The target is a bacterial protein with a PadR-type N-terminal domain, a fold known from transcription regulators. The site spans several helices and neighbouring strands and loops, mixing exposed aromatic rings with basic side chains. A 78-residue minibinder meets it with its first two helices.

Target sequence: MEPIRSQVKRGSAEFAILSVLADQPLHGYEIAKRIERQTQGLLVFNLASLYPLLYRLEKRRWVKASWDTSPQGRRRRHYRLTAAGKKQLAPLRAEWRLFFRALNRLAEVARA

Starting binder: SEEEERRERREMFEEGAEDAMEIAMSPDPTNAERGLENLEEFIEAMRQQDDPELHRMADRFARRRPRLRREVERRRRQ

A model of the two together, with the target as the first chain:
Amino acid sequence: MEPIRSQVKRGSAEFAILSVLADQPLHGYEIAKRIERQTQGLLVFNLASLYPLLYRLEKRRWVKASWDTSPQGRRRRHYRLTAAGKKQLAPLRAEWRLFFRALNRLAEVARA
Amino acid sequence: SEEEERRERREMFEEGAEDAMEIAMSPDPTNAERGLENLEEFIEAMRQQDDPELHRMADRFARRRPRLRREVERRRRQ
């Protein structure tokens, strides 16, 4: 069984990916940069961590990739949120709010 | 199918490593260094997979590192 810390980290990364794609379609590197900027540097992904997550989201059909051509002529994947992925955002936000509220409760008890 | 999923996974790793190499060839030194770091992480990630084709792919990208690193250094001095 995977450690709880790793499960939480993976789940938050997937949520971050879906959240930035809700605004516009992006290439993989752009997704990583947008997440880093919007979280003020707290969530920093290298591409080797990001691409497996994108693959998993694509297999779930929450994200769809299309092929595009880079300025250098190489094929690249351009990711967009699907209708199914869009439907997941509100429940995921609610789930994460409850989780963080629970952790904050523990943190406040420890301060006392 | 399992064979199709394995092929798609290999393609995903290859695309990511090629992206990292392209970023490493950026004229911006900060982006170039980030590309080299991403490439190193991809090579390591591929070697950790239970897939001999990905191990061979990692070796192919690893052989390109010395020339790529020299080119990045050359561009930094310009």

Every structure and binding effect here is computed, not measured. Each step modifies the template, meaning the best design so far, and is judged against it.

## Step 1: Ile23→Val

Ile23, in the binder's first helix, rests against target Tyr29. Shortening it to valine is predicted to reduce affinity, so isoleucine stays. Valine still reaches the ring, and binder Glu22 gains a salt bridge to target Arg76. The contacts don't explain the loss, though side-chain volume may matter.

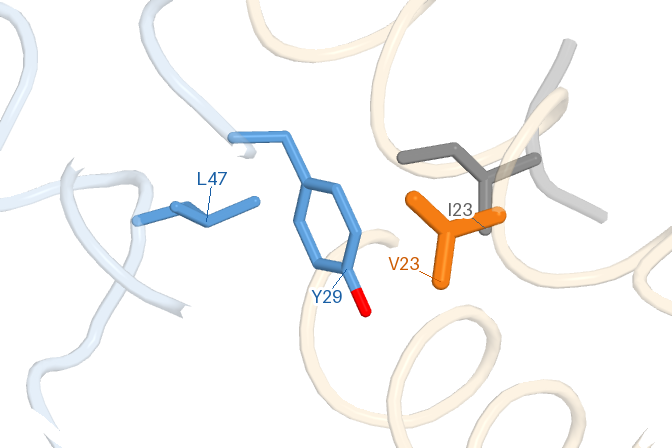
Ile23→Val beside target Tyr29 and Leu47, with the old side chain gray, the new one orange and target residues blue. Dashes in these pictures mark polar contacts in a single prediction; the description keeps to bonds found in a majority of the models.

## Step 2: Ala45→Arg

Ala45, in the binder's second helix, only grazes target Ala48. The computed verdict is a gain, and Arg45 enters the template. It lies against target Ala48 and Ser49, hydrogen-bonding to Ser49 and the Ala48 backbone. A long, flexible side chain probably covers surface that alanine cannot reach.

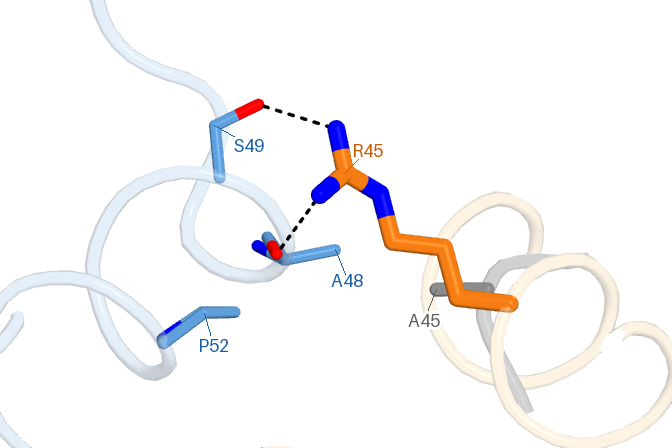
Ala45→Arg with target Ala48, Ser49 and Pro52.

## Step 3: Glu41→Phe

Glu41, a turn earlier, contacts target Asn46 and Ala48. With phenylalanine, the model gives much poorer binding. The ring keeps only Asn46, and neighbouring binder residues Asn38 and Arg45 lose hydrogen bonds to target Asn46 and Ser49. Its bulk seems to unseat this helix.

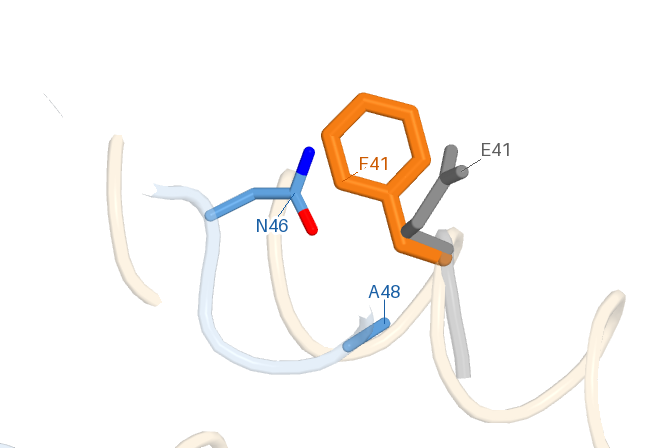
Glu41→Phe with target Asn46 and Ala48.

## Step 4: Arg45→Tyr

Arg45 is hydrogen-bonded to target Ala48 and Ser49. Checked in silico, tyrosine looks like a downgrade. It leaves both partners for target Pro52, and binder Glu41 also loses Ala48. A rigid ring apparently cannot follow arginine's path.

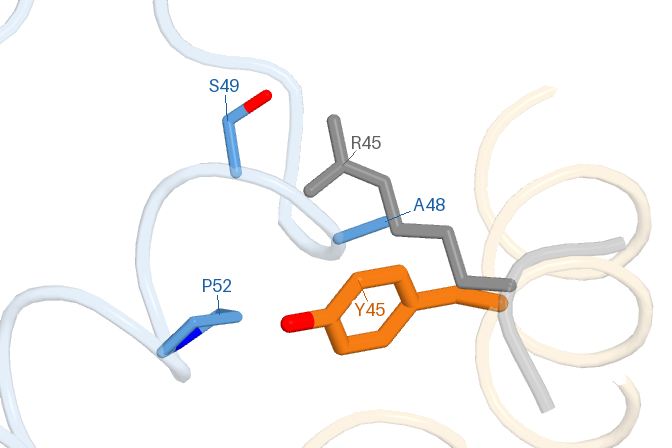
Arg45→Tyr with target Ala48, Ser49 and Pro52.

## Step 5: Glu5→Ile

Glu5, near the binder's N-terminus, brushes target Tyr55 and Lys59. The variant is predicted to grip less firmly. Isoleucine only skims Tyr55, so the swap may give up a loose attraction to the lysine without adding real packing.

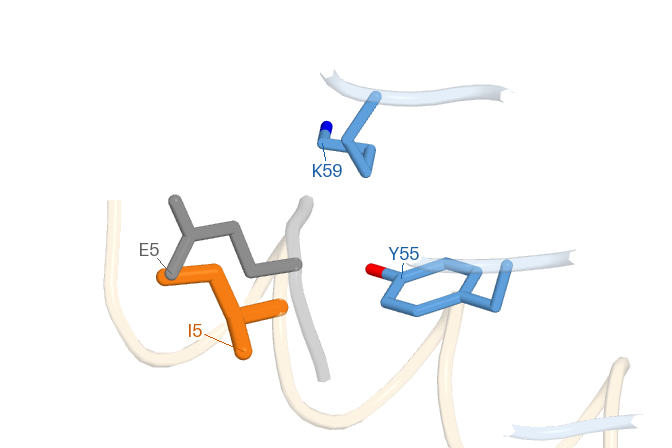
Glu5→Ile with target Tyr55 and Lys59.

## Step 6: Gly16→Gln

Gly16, midway along the first helix, makes only slight contact with target Tyr51. Computed affinity is far lower with glutamine. It packs against Tyr51, but binder Met12 and Glu15 both lose that ring. Glycine probably leaves the room the tyrosine needs to settle against the helix.

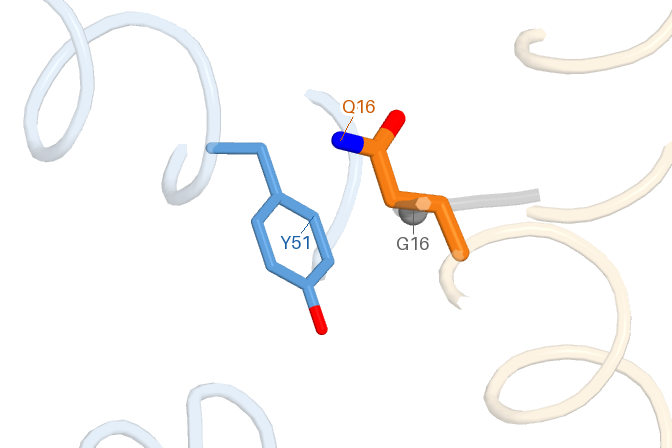
Gly16→Gln with target Tyr51.

## Step 7: Arg9→Val

Arg9, in the first helix, hardly reaches target Tyr55. The model classes this swap as affinity-enhancing, and Val9 joins the template. Valine sits against Tyr55, plausibly giving the ring a compact nonpolar partner while removing positive charge near a basic surface.

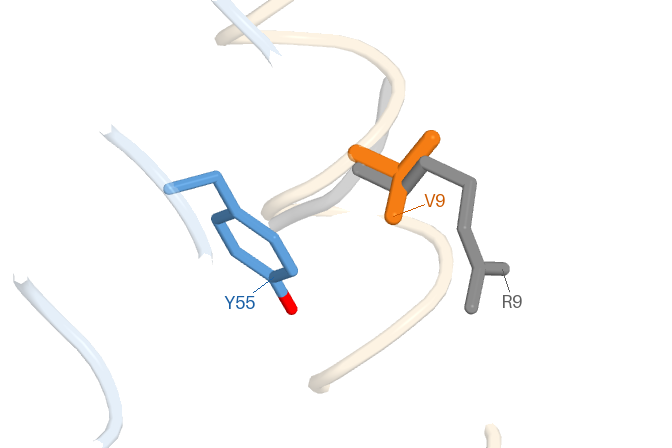
Arg9→Val with target Tyr55.

## Step 8: Glu14→Gln + Glu22→Asp + Glu41→Ala

Glu14 has no lasting target contact, Glu22 pairs with target Arg74, and Glu41 touches target Asn46 and Ala48. The predicted verdict is neutral, so none is kept. Gln14 stays free, Asp22 preserves the salt bridge, and Ala41 loses most of its contact. Unless effects cancel, position 41 tolerates trimming better than added bulk.

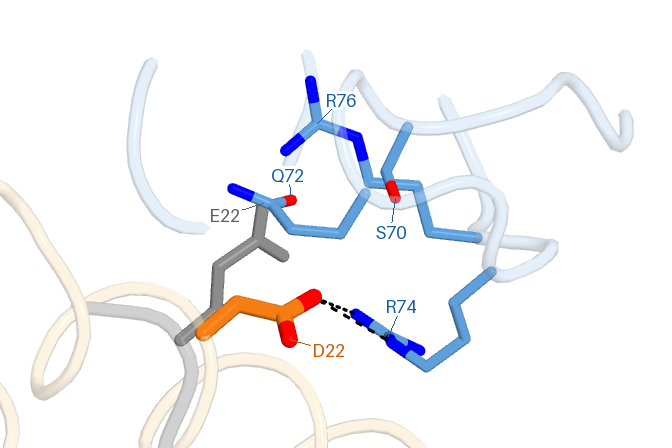
Glu22→Asp with target Ser70, Gln72, Arg74 and Arg76.

## Step 9: Glu14→Gln + Glu18→Asp + Asn38→Phe

Glu14 is free, Glu18 leans on target Arg74, and Asn38, in the second helix, hydrogen-bonds to target Asn46 and the Leu47 backbone. Modelled binding is essentially unaffected, and the template stands. Asp18 keeps Arg74, while Phe38 packs against target Tyr29, Asn46 and Leu47. The added packing may simply offset the lost hydrogen bonds.

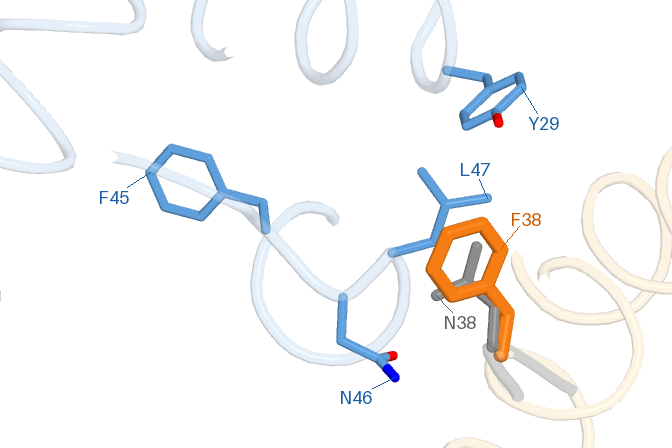
Asn38→Phe with target Tyr29, Phe45, Asn46 and Leu47.

## Step 10: Asp19→Asn + Glu22→Lys + Arg45→Met

Asp19 and Glu22 both form salt bridges with target Arg74, and Asp19 hydrogen-bonds to target Tyr51. Arg45 holds target Ala48 and Ser49. In silico this is a severe downgrade, with no reliable binding arrangement. Neutralizing one acid and reversing the other beside an arginine is a likely cause, but the three swaps cannot be separated.

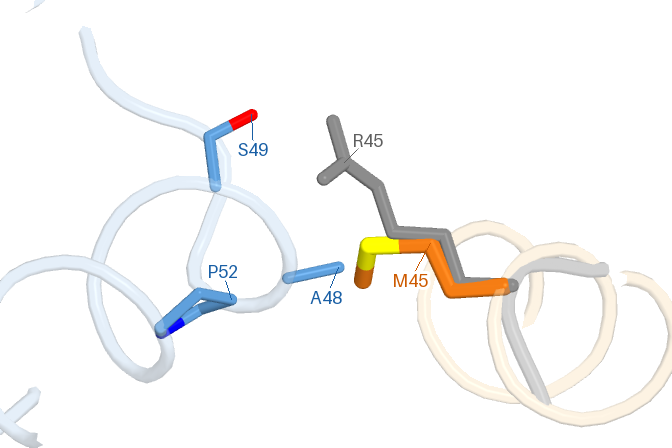
Arg45→Met laid onto the template's pose, with target Ala48, Ser49 and Pro52.

## Step 11: Glu18→Asp

Glu18 lies against target Arg74. With this swap alone, the binder is expected to grip about as firmly, and the template is unchanged. Aspartate keeps the contact and the charge, so length seems unimportant here.

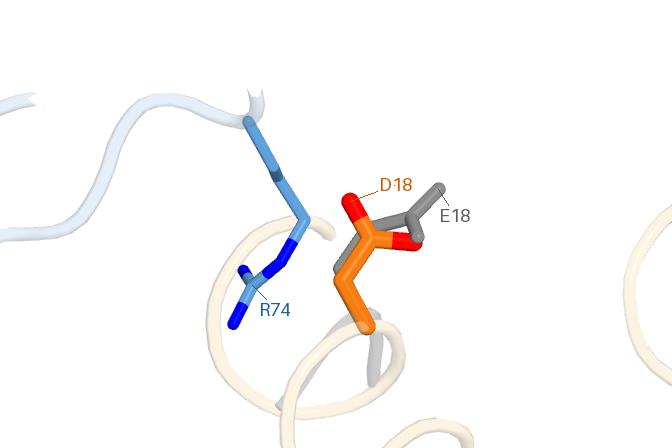
Glu18→Asp with target Arg74.

## Step 12: Arg45→Tyr

Arg45 still engages target Ala48 and Ser49, now in a template carrying Val9. Predicted affinity is much lower with tyrosine. The ring again moves to target Pro52 and binder Glu41 again loses Ala48, reinforcing the idea that an aromatic fits poorly here.

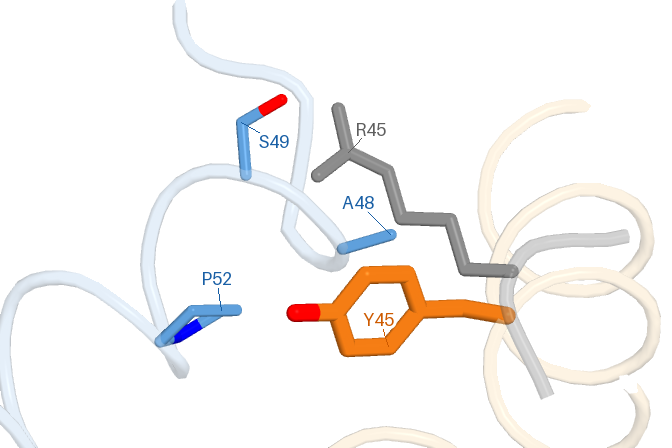
Arg45→Tyr with target Ala48, Ser49 and Pro52.

## Step 13: Phe13→Tyr

Phe13, in the first helix, makes no persistent target contact. The swap is computed to be affinity-neutral and is not retained. Tyrosine makes none either, so its hydroxyl presumably finds no partner across the interface.

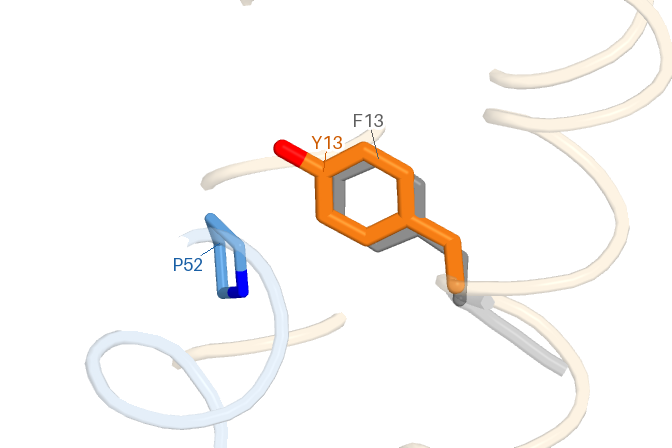
Phe13→Tyr with target Pro52.

## Step 14: Glu8→Leu

Glu8 packs against and hydrogen-bonds to target Tyr55, and forms a salt bridge with target Lys59. The predicted verdict is a heavy loss. Leucine scarcely meets Tyr55, and although binder Glu5 takes over Lys59, that does not compensate. Glutamate seems suited to serving both target residues at once.

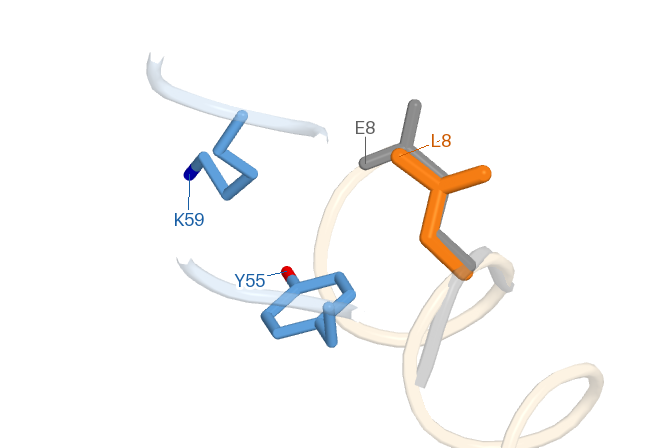
Glu8→Leu with target Tyr55 and Lys59.

## Step 15: Met12→Ala + Asp19→Asn + Glu37→Lys

Met12 nestles against target Tyr51 and Pro52, Asp19 links target Tyr51 and Arg74, and Glu37 just brushes target Asn46. Modelled binding is far poorer, and no dependable complex emerges. Losing methionine's packing or aspartate's charge could each be responsible. Asp19→Asn also featured in step 10, which makes it suspect without proving it.

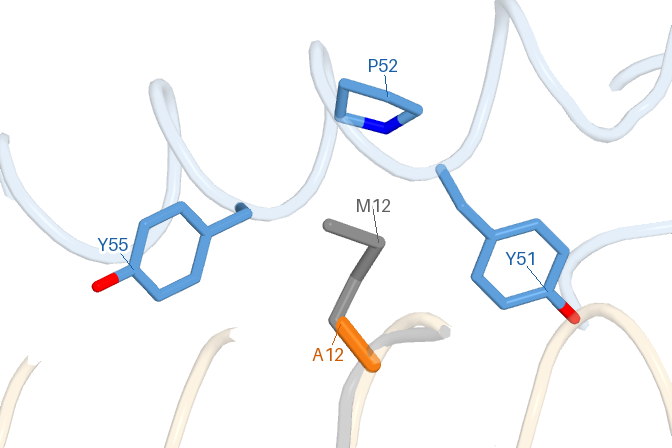
Met12→Ala laid onto the template's pose, with target Tyr51, Pro52 and Tyr55.

## Step 16: Ile23→Leu

Ile23 rests on target Tyr29. In silico, leucine looks like a wash, so isoleucine remains. Leucine leaves Tyr29 and only grazes target Leu47. Since valine kept the ring yet fared worse, nonpolar volume may count for more than that particular contact.

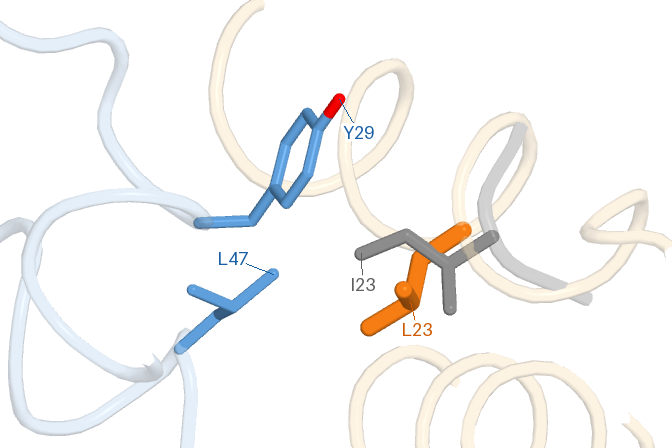
Ile23→Leu with target Tyr29 and Leu47.

## Step 17: Arg45→Lys

Arg45 packs against target Ala48 and makes two kinds of hydrogen bond, to its backbone and to target Ser49. The lysine variant is predicted to hold on about as well, and is not adopted. It keeps the Ala48 packing without the hydrogen bonds, suggesting that a long, flexible, basic side chain matters more than those bonds.

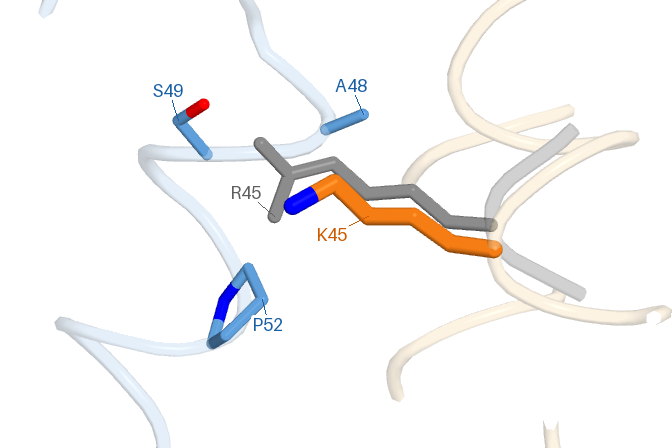
Arg45→Lys with target Ala48, Ser49 and Pro52.

## Step 18: Met12→Tyr

Met12 fits against target Tyr51 and Pro52. Computed affinity is far lower with tyrosine, and the model cannot place the binder with confidence. With no new contacts to inspect, one can only infer that a stiff ring is too large for the space methionine fills.

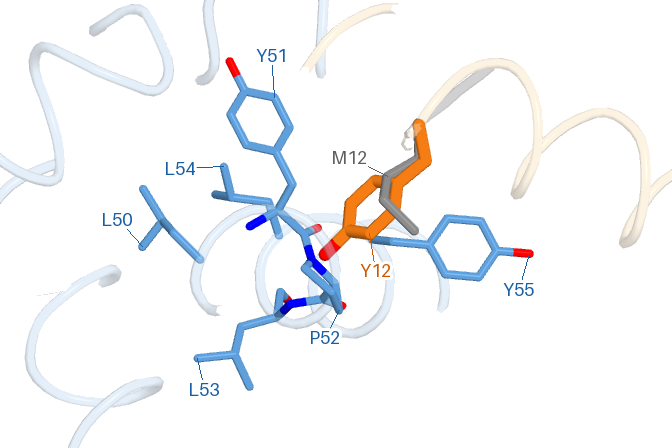
Met12→Tyr laid onto the template's pose, with target residues Leu50 through Tyr55.

## Step 19: Glu14→Gln + Asn31→Asp + Asn38→Phe

Glu14 is free, Asn31 in the second helix hydrogen-bonds to target Tyr29, and Asn38 bonds to target Asn46 and Leu47. The combination is predicted to enhance affinity, and all three swaps are kept. Asp31 retains its hydrogen bond, packs against Tyr29 and adds a salt bridge to target Lys33. Phe38 covers Tyr29, Asn46 and Leu47, while Gln14 remains free. Comparison with steps 9 and 11 points toward Asp31, but it was never tried alone and may depend on its companions.

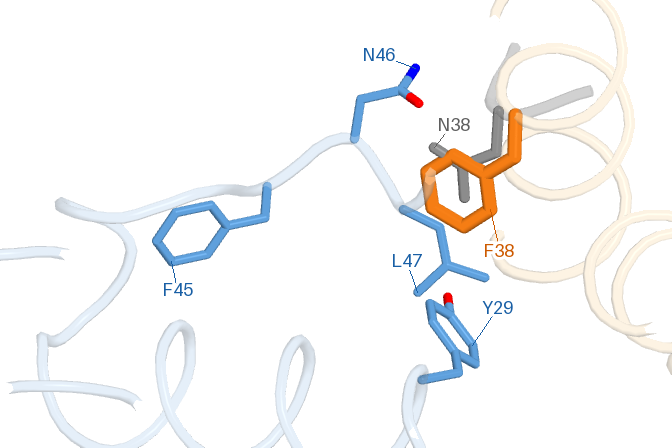
Asn38→Phe with target Tyr29, Phe45, Asn46 and Leu47.

## What the target wants

The best design carries Arg9→Val + Glu14→Gln + Asn31→Asp + Asn38→Phe + Ala45→Arg. It is predicted to bind far better than the start, with a confidently modelled interface.

Final binder: SEEEERREVREMFQEGAEDAMEIAMSPDPTDAERGLEFLEEFIERMRQQDDPELHRMADRFARRRPRLRREVERRRRQ

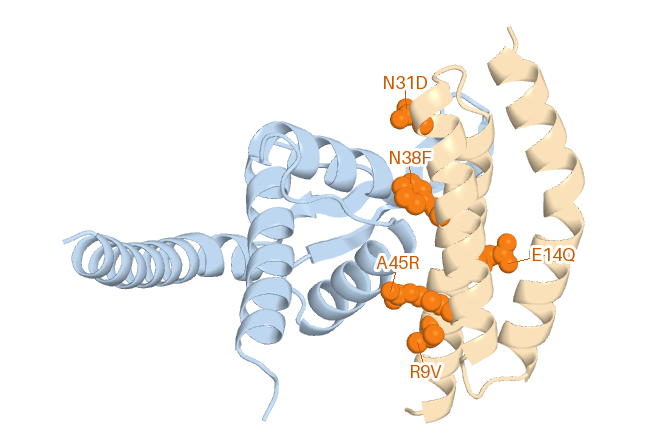
The final complex, with the target pale blue, the binder pale orange and side chains that differ from the start as orange spheres.

The predictions favor acids facing the target's basic residues: binder Glu8 at Lys59, Asp19 and an acid at 22 beside Arg74, and probably Asp31 at Lys33. Target Tyr55, Tyr51 and Tyr29 suit closely fitted nonpolar partners, namely binder Val9, Met12 and Ile23 respectively, with Gly16 leaving room for Tyr51. Binder Phe42, never varied, and Phe38 cover the surface around target Leu47, although asparagine appears comparable at 38. Binder position 45 does best with arginine or lysine lying along target Ala48.

Binder positions 13 and 18, and apparently 14, accept conservative changes. The predictions argue against aromatic rings at 12, 41 or 45, added bulk at 16, a smaller side chain at 23, and replacing the acids at 5 or 8 with nonpolar residues. Removing negative charge around target Arg74 also looks risky, though that was tried only in combinations.